Biochemist: The target is flagellin from Rhizobium rosettiformans.

Target sequence: MNAANLISSEKVGLGEVYQVAYGDQDALNTIKFKYKIDGNATTLAGVLIPATQDATNVINSVSAAVISKTLSQYSDVDQKAENVADSVSGYSEVWDLNQTAVNAANLVSIGTIGGDLELDQVAYVSQNASNLIDANGMVDKVVQSATNVANSVGDLN

Starting binder: LSKKIKKLKIKQYATNKDPNAKEIKISREIKINGKTYPLGEKVTKDKDGNLIAEVDDEIEIED

This is the structural model for those sequences.
Amino acid sequence: MNAANLISSEKVGLGEVYQVAYGDQDALNTIKFKYKIDGNATTLAGVLIPATQDATNVINSVSAAVISKTLSQYSDVDQKAENVADSVSGYSEVWDLNQTAVNAANLVSIGTIGGDLELDQVAYVSQNASNLIDANGMVDKVVQSATNVANSVGDLN
Amino acid sequence: LSKKIKKLKIKQYATNKDPNAKEIKISREIKINGKTYPLGEKVTKDKDGNLIAEVDDEIEIED
Repeated sequence: MNAANLISSEKVGLGEVYQVAYGDQDALNTIKFKYKIDGNATTLAGVLIPATQDATNVINSVSAAVISKTLSQYSDVDQKAENVADSVSGYSEVWDLNQTAVNAANLVSIGTIGGDLELDQVAYVSQNASNLIDANGMVDKVVQSATNVANSVGDLN
Repeated sequence: LSKKIKKLKIKQYATNKDPNAKEIKISREIKINGKTYPLGEKVTKDKDGNLIAEVDDEIEIED
């Protein structure tokens, strides 16, 4: 996970918040494998868990129970979240692989506003989220998720 | 005394710098204090074909 400019306030109200970010976020996960990816069969509790690739970029995030007055977020970013499972053998299989690629810029989660609020979100983005499995046999029990979002305002969990 | 109705002035501007992009995803709605408010989104293109999404809205929030 690549993250910049994170603000979290559970019990204290925020009055004025300004976030500015420029740059590139690259989250790249590559597995090169021979013959088989199979989710790791041995865990602490003996429970099978899928193999996972999680490429996540987040920039300019605010989570607050209460905010009032001003929230301003500016991002000018290139975000690349990429997962590759690439076989280097002639025959290959994939079992139990979860691939998650996420790019998010200018996220806000607010419980409520404490007074009149001016919310300003500006995003200049290039967002590339991708998941690739390059195998030439059985591919089963695979979950692929790719998400790009800019200027999101949501409820506080 | 507490306010009964509060104003949220929301401005959003987003552009995708990749001219091959087919969409620009912003929130289509917001939730404040468990209540959902739709956003008045406008989508256009710049001279280079890049998508632009804009919101300029004022919402009354109930306590």

Structural biologist: The structures and binding outcomes here are all computed, with no measured affinities behind them.

Biochemist: Is the binder's T15V variant predicted to bind better, worse or the same as the starting design?

Structural biologist: Better, so it becomes the parent. Position 15 lies in the binder's first strand, where either residue makes backbone hydrogen bonds with target A123 and V125 and rests against Y124. Valine replaces threonine's hydroxyl with a methyl at nearly the same size, which may suit that aromatic neighbour, though no new contact accounts for the gain.

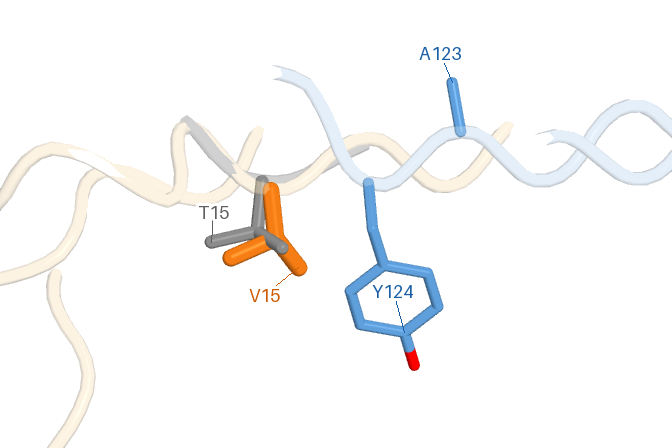
T15V beside target A123 and Y124, with the old side chain gray, the new one orange and the target's residues blue. In every panel, a dashed line is a polar contact in that particular model; the discussion ignores those that don't recur across predictions.

Biochemist: Is the target expected to be bound less tightly after K25I?

Structural biologist: No, about equally tightly, and the parent stays. In this binder loop, lysine and isoleucine each touch target V149 and form a backbone hydrogen bond with A150. The positive charge appears dispensable.

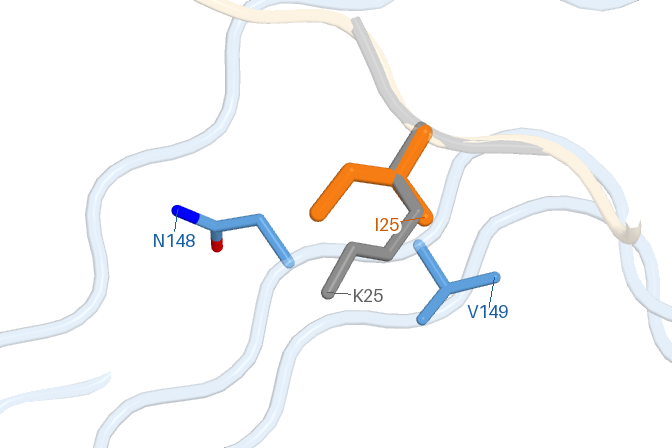
K25I with target N148 and V149.

Biochemist: I only have budget for designs predicted to improve binding. Does V15P qualify?

Structural biologist: It doesn't; predicted binding drops sharply. Proline still meets target Y124, but valine's backbone hydrogen bonds with A123 and V125 are gone. Proline has no amide hydrogen to donate and restricts the backbone, which probably disrupts the pairing of binder and target strands.

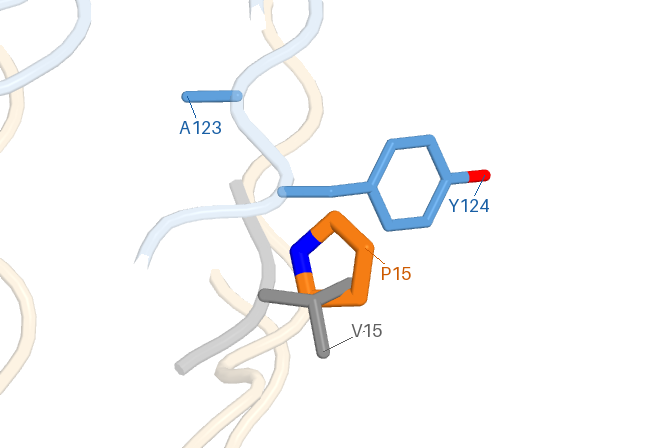
V15P with target A123 and Y124.

Biochemist: Is modelled binding preserved with L8I?

Structural biologist: Yes, essentially preserved, so the parent keeps leucine. In the binder's first strand, leucine lies against target L117, and isoleucine touches I113 as well. Either seems to suit this hydrophobic patch.

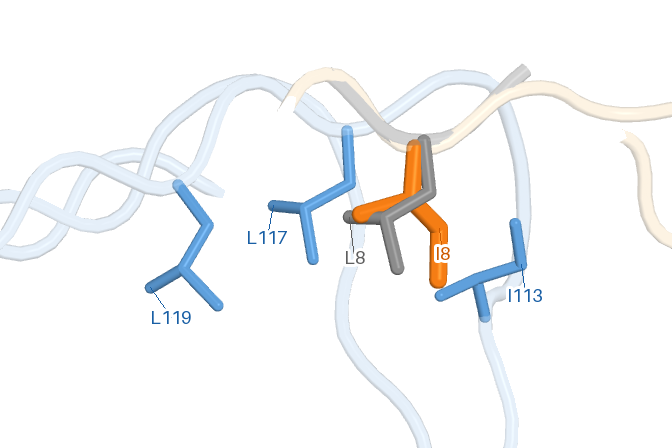
L8I among target I113, L117 and L119.

Biochemist: What's the predicted effect of S27N on binding?

Structural biologist: Positive, and it joins T15V in the new parent. Serine in this binder loop hydrogen-bonds to target S152 and to the backbones of N151 and V153. Asparagine keeps only the V153 bond, but nestles against both S152 and V153. Nearby, binder K25 gains a backbone bond with target N151, while binder I24 and I30 reach target A150 and L156, respectively. I infer that the whole loop sits better.

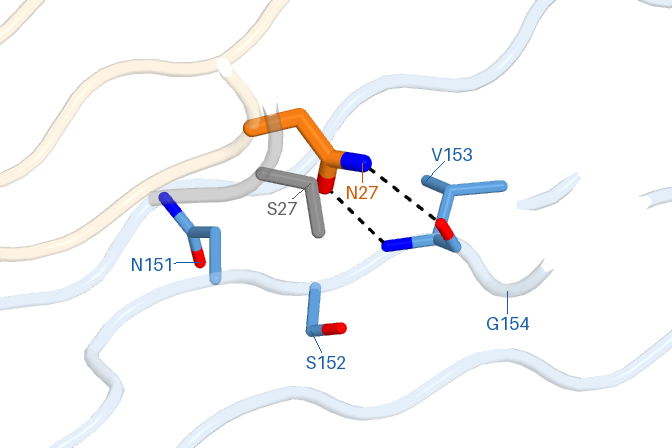
S27N alongside target N151, S152, V153 and G154.

Biochemist: Any predicted binding penalty from N27L?

Structural biologist: Yes, a large one. Leucine still touches target V153, but loses asparagine's hydrogen bond to that backbone and its contact with S152. Binder K25 also loses its backbone bonds with target A150 and N151. Serine and asparagine can both offer a polar group to the V153 backbone, and leucine's inability to do so may unseat the loop.

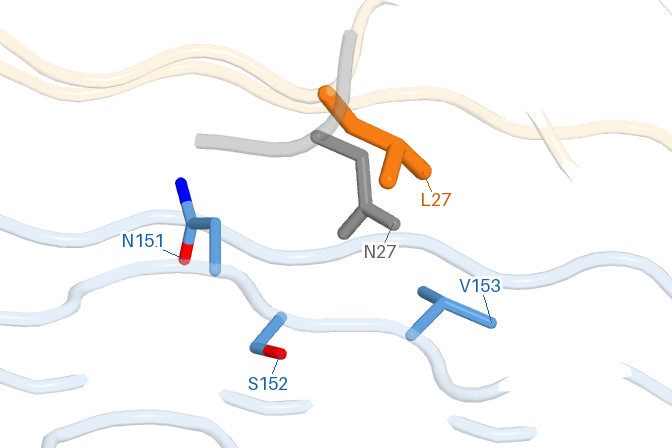
N27L near target N151, S152 and V153.

Biochemist: How does A14P compare with the parent in predicted binding?

Structural biologist: It is far worse. Alanine and proline alike only graze target A123, A150 and N151, but neighbouring binder Y13 loses its backbone hydrogen bond to target N151. Position 14 is within the pairing strand, so proline probably distorts a backbone that its neighbours depend on.

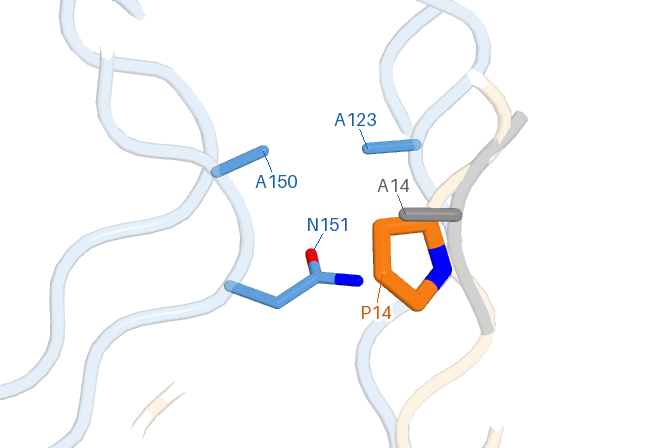
A14P with target A123, A150 and N151.

Biochemist: Does the prediction have the target held less tightly after V15I?

Structural biologist: Yes, much less tightly. Isoleucine keeps valine's backbone bonds with target A123 and V125 and its contact with Y124, although binder Y13 slips off target V122. The contacts hardly explain so large a loss. Perhaps the site has room for threonine or valine but not for an extra carbon.

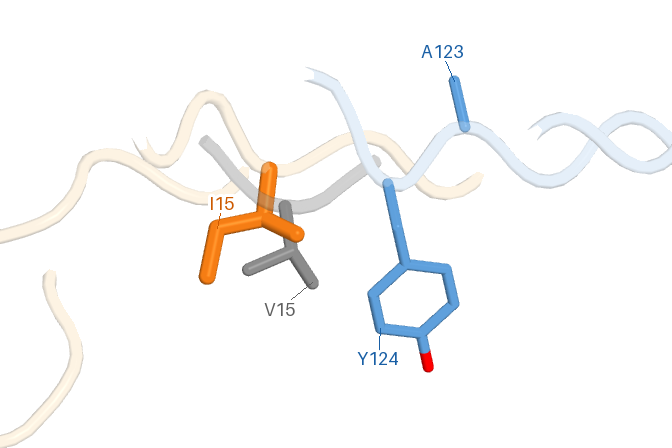
V15I next to target A123 and Y124.

Biochemist: Would K6R earn a place on a budget reserved for predicted gains?

Structural biologist: It wouldn't; modelled binding is flat. Early in the binder's first strand, lysine hydrogen-bonds to the target I113 backbone and lies along I113, G114 and G115. Arginine keeps most of this and adds bonds to target T112 and the N157 backbone, while binder K31 loses its backbone bond to target D155. The gains and losses may cancel.

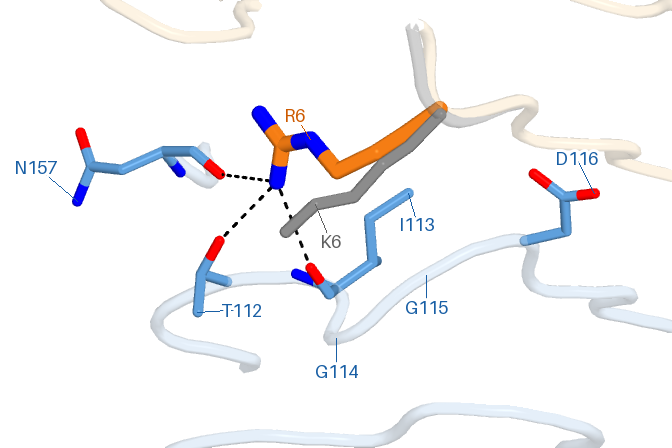
K6R with target T112 through D116 and N157.

Biochemist: Does the I26L design preserve predicted binding?

Structural biologist: No, it's greatly reduced. Both isomers touch target N151 from the binder loop, but with leucine, adjacent binder K25 loses its contact with target V149 and its backbone bonds with A150 and N151. Isoleucine branches closer to the backbone, which may hold the loop in the shape those bonds need.

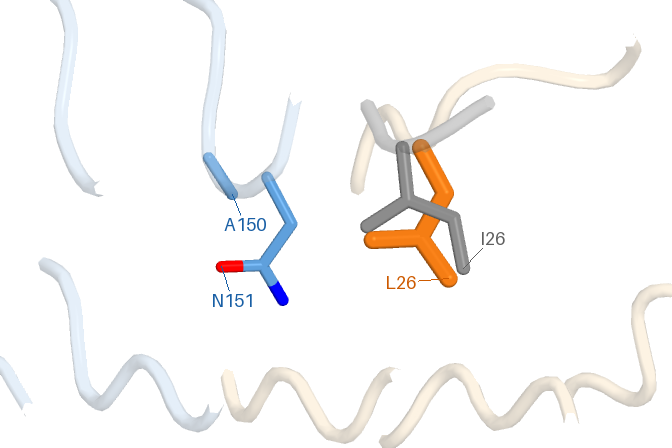
I26L beside target A150 and N151.

Biochemist: What is the computed effect of I30L?

Structural biologist: Neutral, so isoleucine stays. From the binder's second strand it reaches target V153 and L156, whereas leucine reaches only V153, and binder K31 loses its backbone bond to target D155. A hydrophobic side chain of the same size appears sufficient despite those losses.

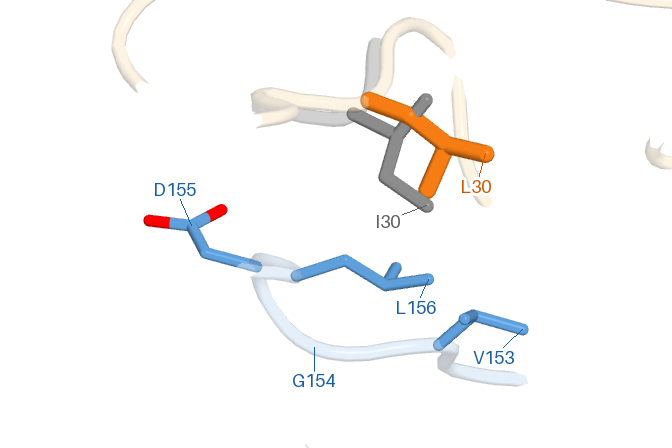
I30L with target V153, G154, D155 and L156.

Biochemist: Is a binding penalty expected from Y13E?

Structural biologist: Yes, a heavy one. Glutamate keeps this first-strand position's backbone bonds with target Q121, A123 and N151, but gives up tyrosine's packing against V122 and Y124. The binder loop also loosens from target V149 and A150. Strand pairing alone seems insufficient, and a charged carboxylate is probably a poor replacement for a ring covering that surface.

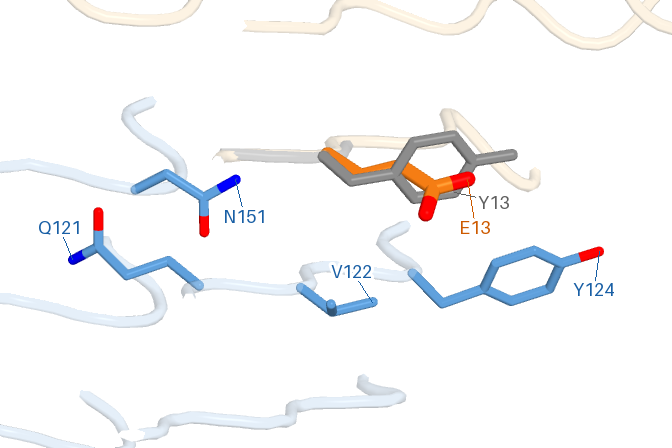
Y13E with target Q121, V122, Y124 and N151.

Biochemist: Does I10Y come out better, worse or the same in the binding prediction?

Structural biologist: Much worse. Isoleucine, in the first strand, only brushes target L119. Tyrosine presses against L119, Q121 and V153 and hydrogen-bonds to Q121. However, binder Q12 loses its own bond to target Q121, and binder K25 its backbone bond with target N151. The bulky ring may make its contacts by displacing more useful ones.

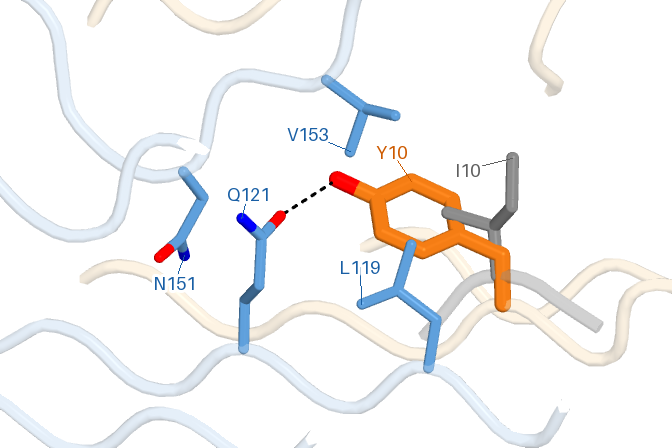
I10Y among target L119, Q121, N151 and V153.

Biochemist: Should I expect looser binding after L8F?

Structural biologist: No, the prediction is about level, and the parent is unchanged. Leucine here touches target I113 and L117, while phenylalanine touches L117 and L119. All the residues tried at this position retain L117, which suggests that hydrophobic cover matters more than exact shape.

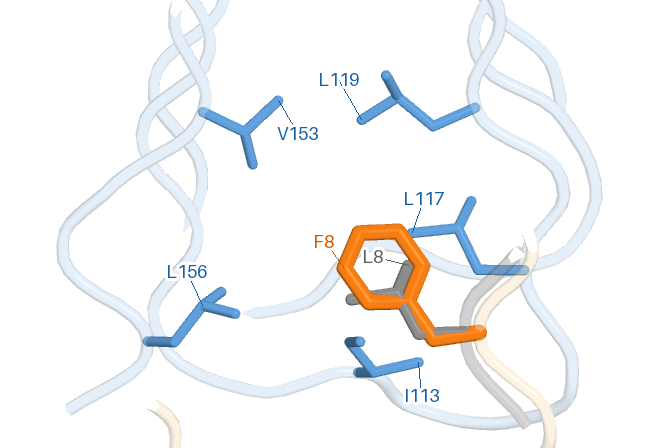
L8F with target I113, L117, L119, V153 and L156.

Biochemist: If I pay only for improved predicted binding, does I30V qualify?

Structural biologist: It doesn't; predicted binding falls a long way. Valine keeps target V153 and loses L156, but so does the tolerated leucine, so that alone cannot explain it. Here binder I24 and K25 also lose contacts with target A150 and V149. The smaller side chain may leave too little bulk to support the preceding loop.

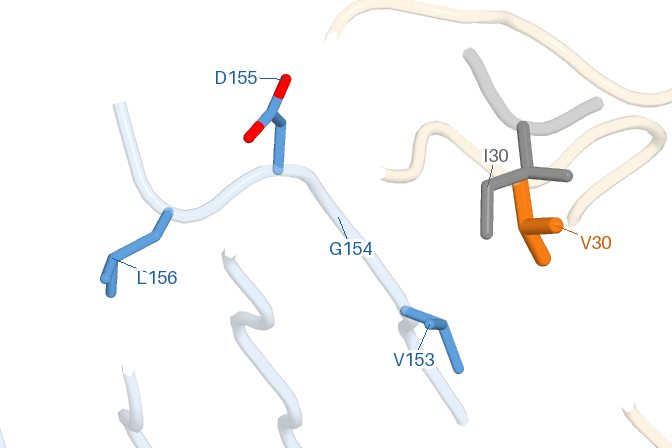
I30V near target V153, G154, D155 and L156.

Biochemist: Does binding hold up in the model with I32V?

Structural biologist: Yes, it is essentially preserved, with no gain to carry forward. Isoleucine and valine both rest against target L156 from the binder's second strand, and the other contacts are unchanged. The extra carbon seems to contribute little here.

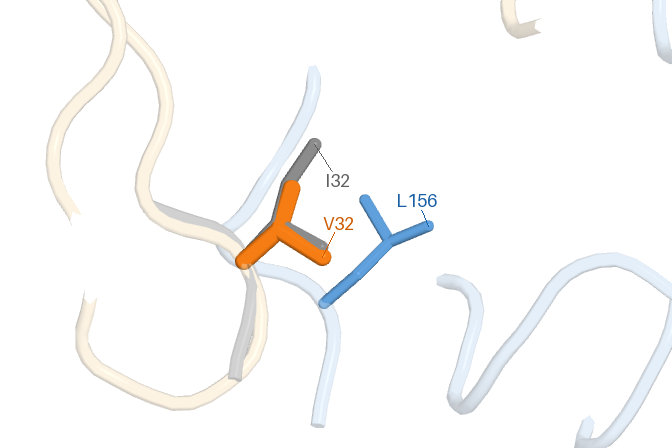
I32V beside target L156.

Biochemist: Can you give me the predicted effect of K25A?

Structural biologist: Negative. Alanine still touches target V149, but lysine's backbone bonds with A150 and N151 disappear, and binder I24, I26 and N27 each lose packing against the target. Since isoleucine is tolerated in the earlier parent, I suspect that side-chain bulk, more than charge, steadies this loop.

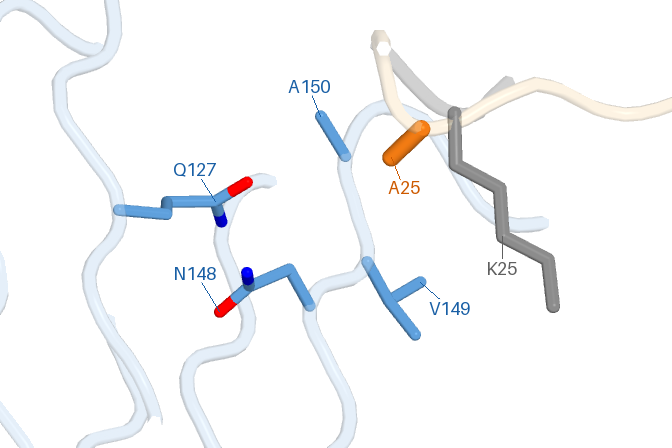
K25A with target Q127, N148, V149 and A150.

Biochemist: Does A14G carry any predicted penalty?

Structural biologist: Yes, a severe one. Alanine makes only glancing contact with target A123, A150 and N151, and glycine no longer reaches A150. Binder I24 and K25 lose their packing against target A150 and V149, and the K25 backbone bond with target N151 goes too. With both glycine and proline faring badly, alanine probably provides a regular strand backbone and a small support for the loop contacts.

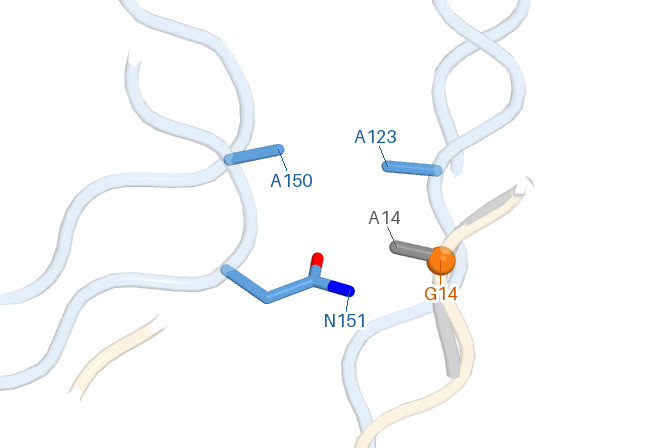
A14G with target A123, A150 and N151.

Biochemist: Which design is best overall?

Structural biologist: The one carrying T15V and S27N. It is predicted to bind far better than the starting design, and its interface is modelled with confidence.

Final binder: LSKKIKKLKIKQYAVNKDPNAKEIKINREIKINGKTYPLGEKVTKDKDGNLIAEVDDEIEIED

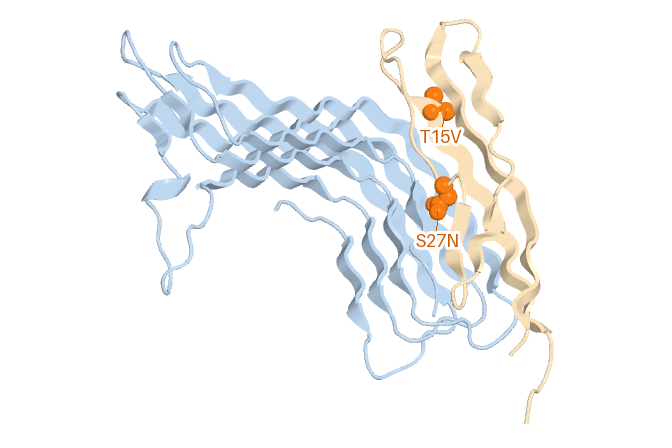
The whole final complex, with the target pale blue, the binder pale orange and the side chains that differ from the start as orange spheres.

Biochemist: What does this target want from a binder?

Structural biologist: The predictions favor a binder strand, from K7 to V15, that pairs through its backbone with target L117 to V125. Along it they favor a hydrophobic residue at 8, no bulky ring at 10, tyrosine at 13 over target V122 and Y124, alanine at 14 and valine at 15. Lysine or arginine serves at binder position 6. At the other end, binder K17 forms salt bridges with target D76 and D78, though no substitution tests their importance.

They also favor a binder loop and second strand that follow target V149 to L156. That calls for a substantial side chain at 25, isoleucine at 26, a polar residue at 27 (preferably asparagine), isoleucine or leucine at 30, and isoleucine or valine at 32.

The predictions argue against proline in the pairing strand, glycine at 14, glutamate at 13, added bulk at 15, leucine at 26 or 27, and trimming 25 or 30. Many of the designs predicted to bind less well lose the loop's backbone bonds with target A150 or N151, so a substitution is best judged by what happens to its neighbours as well as by its own contacts.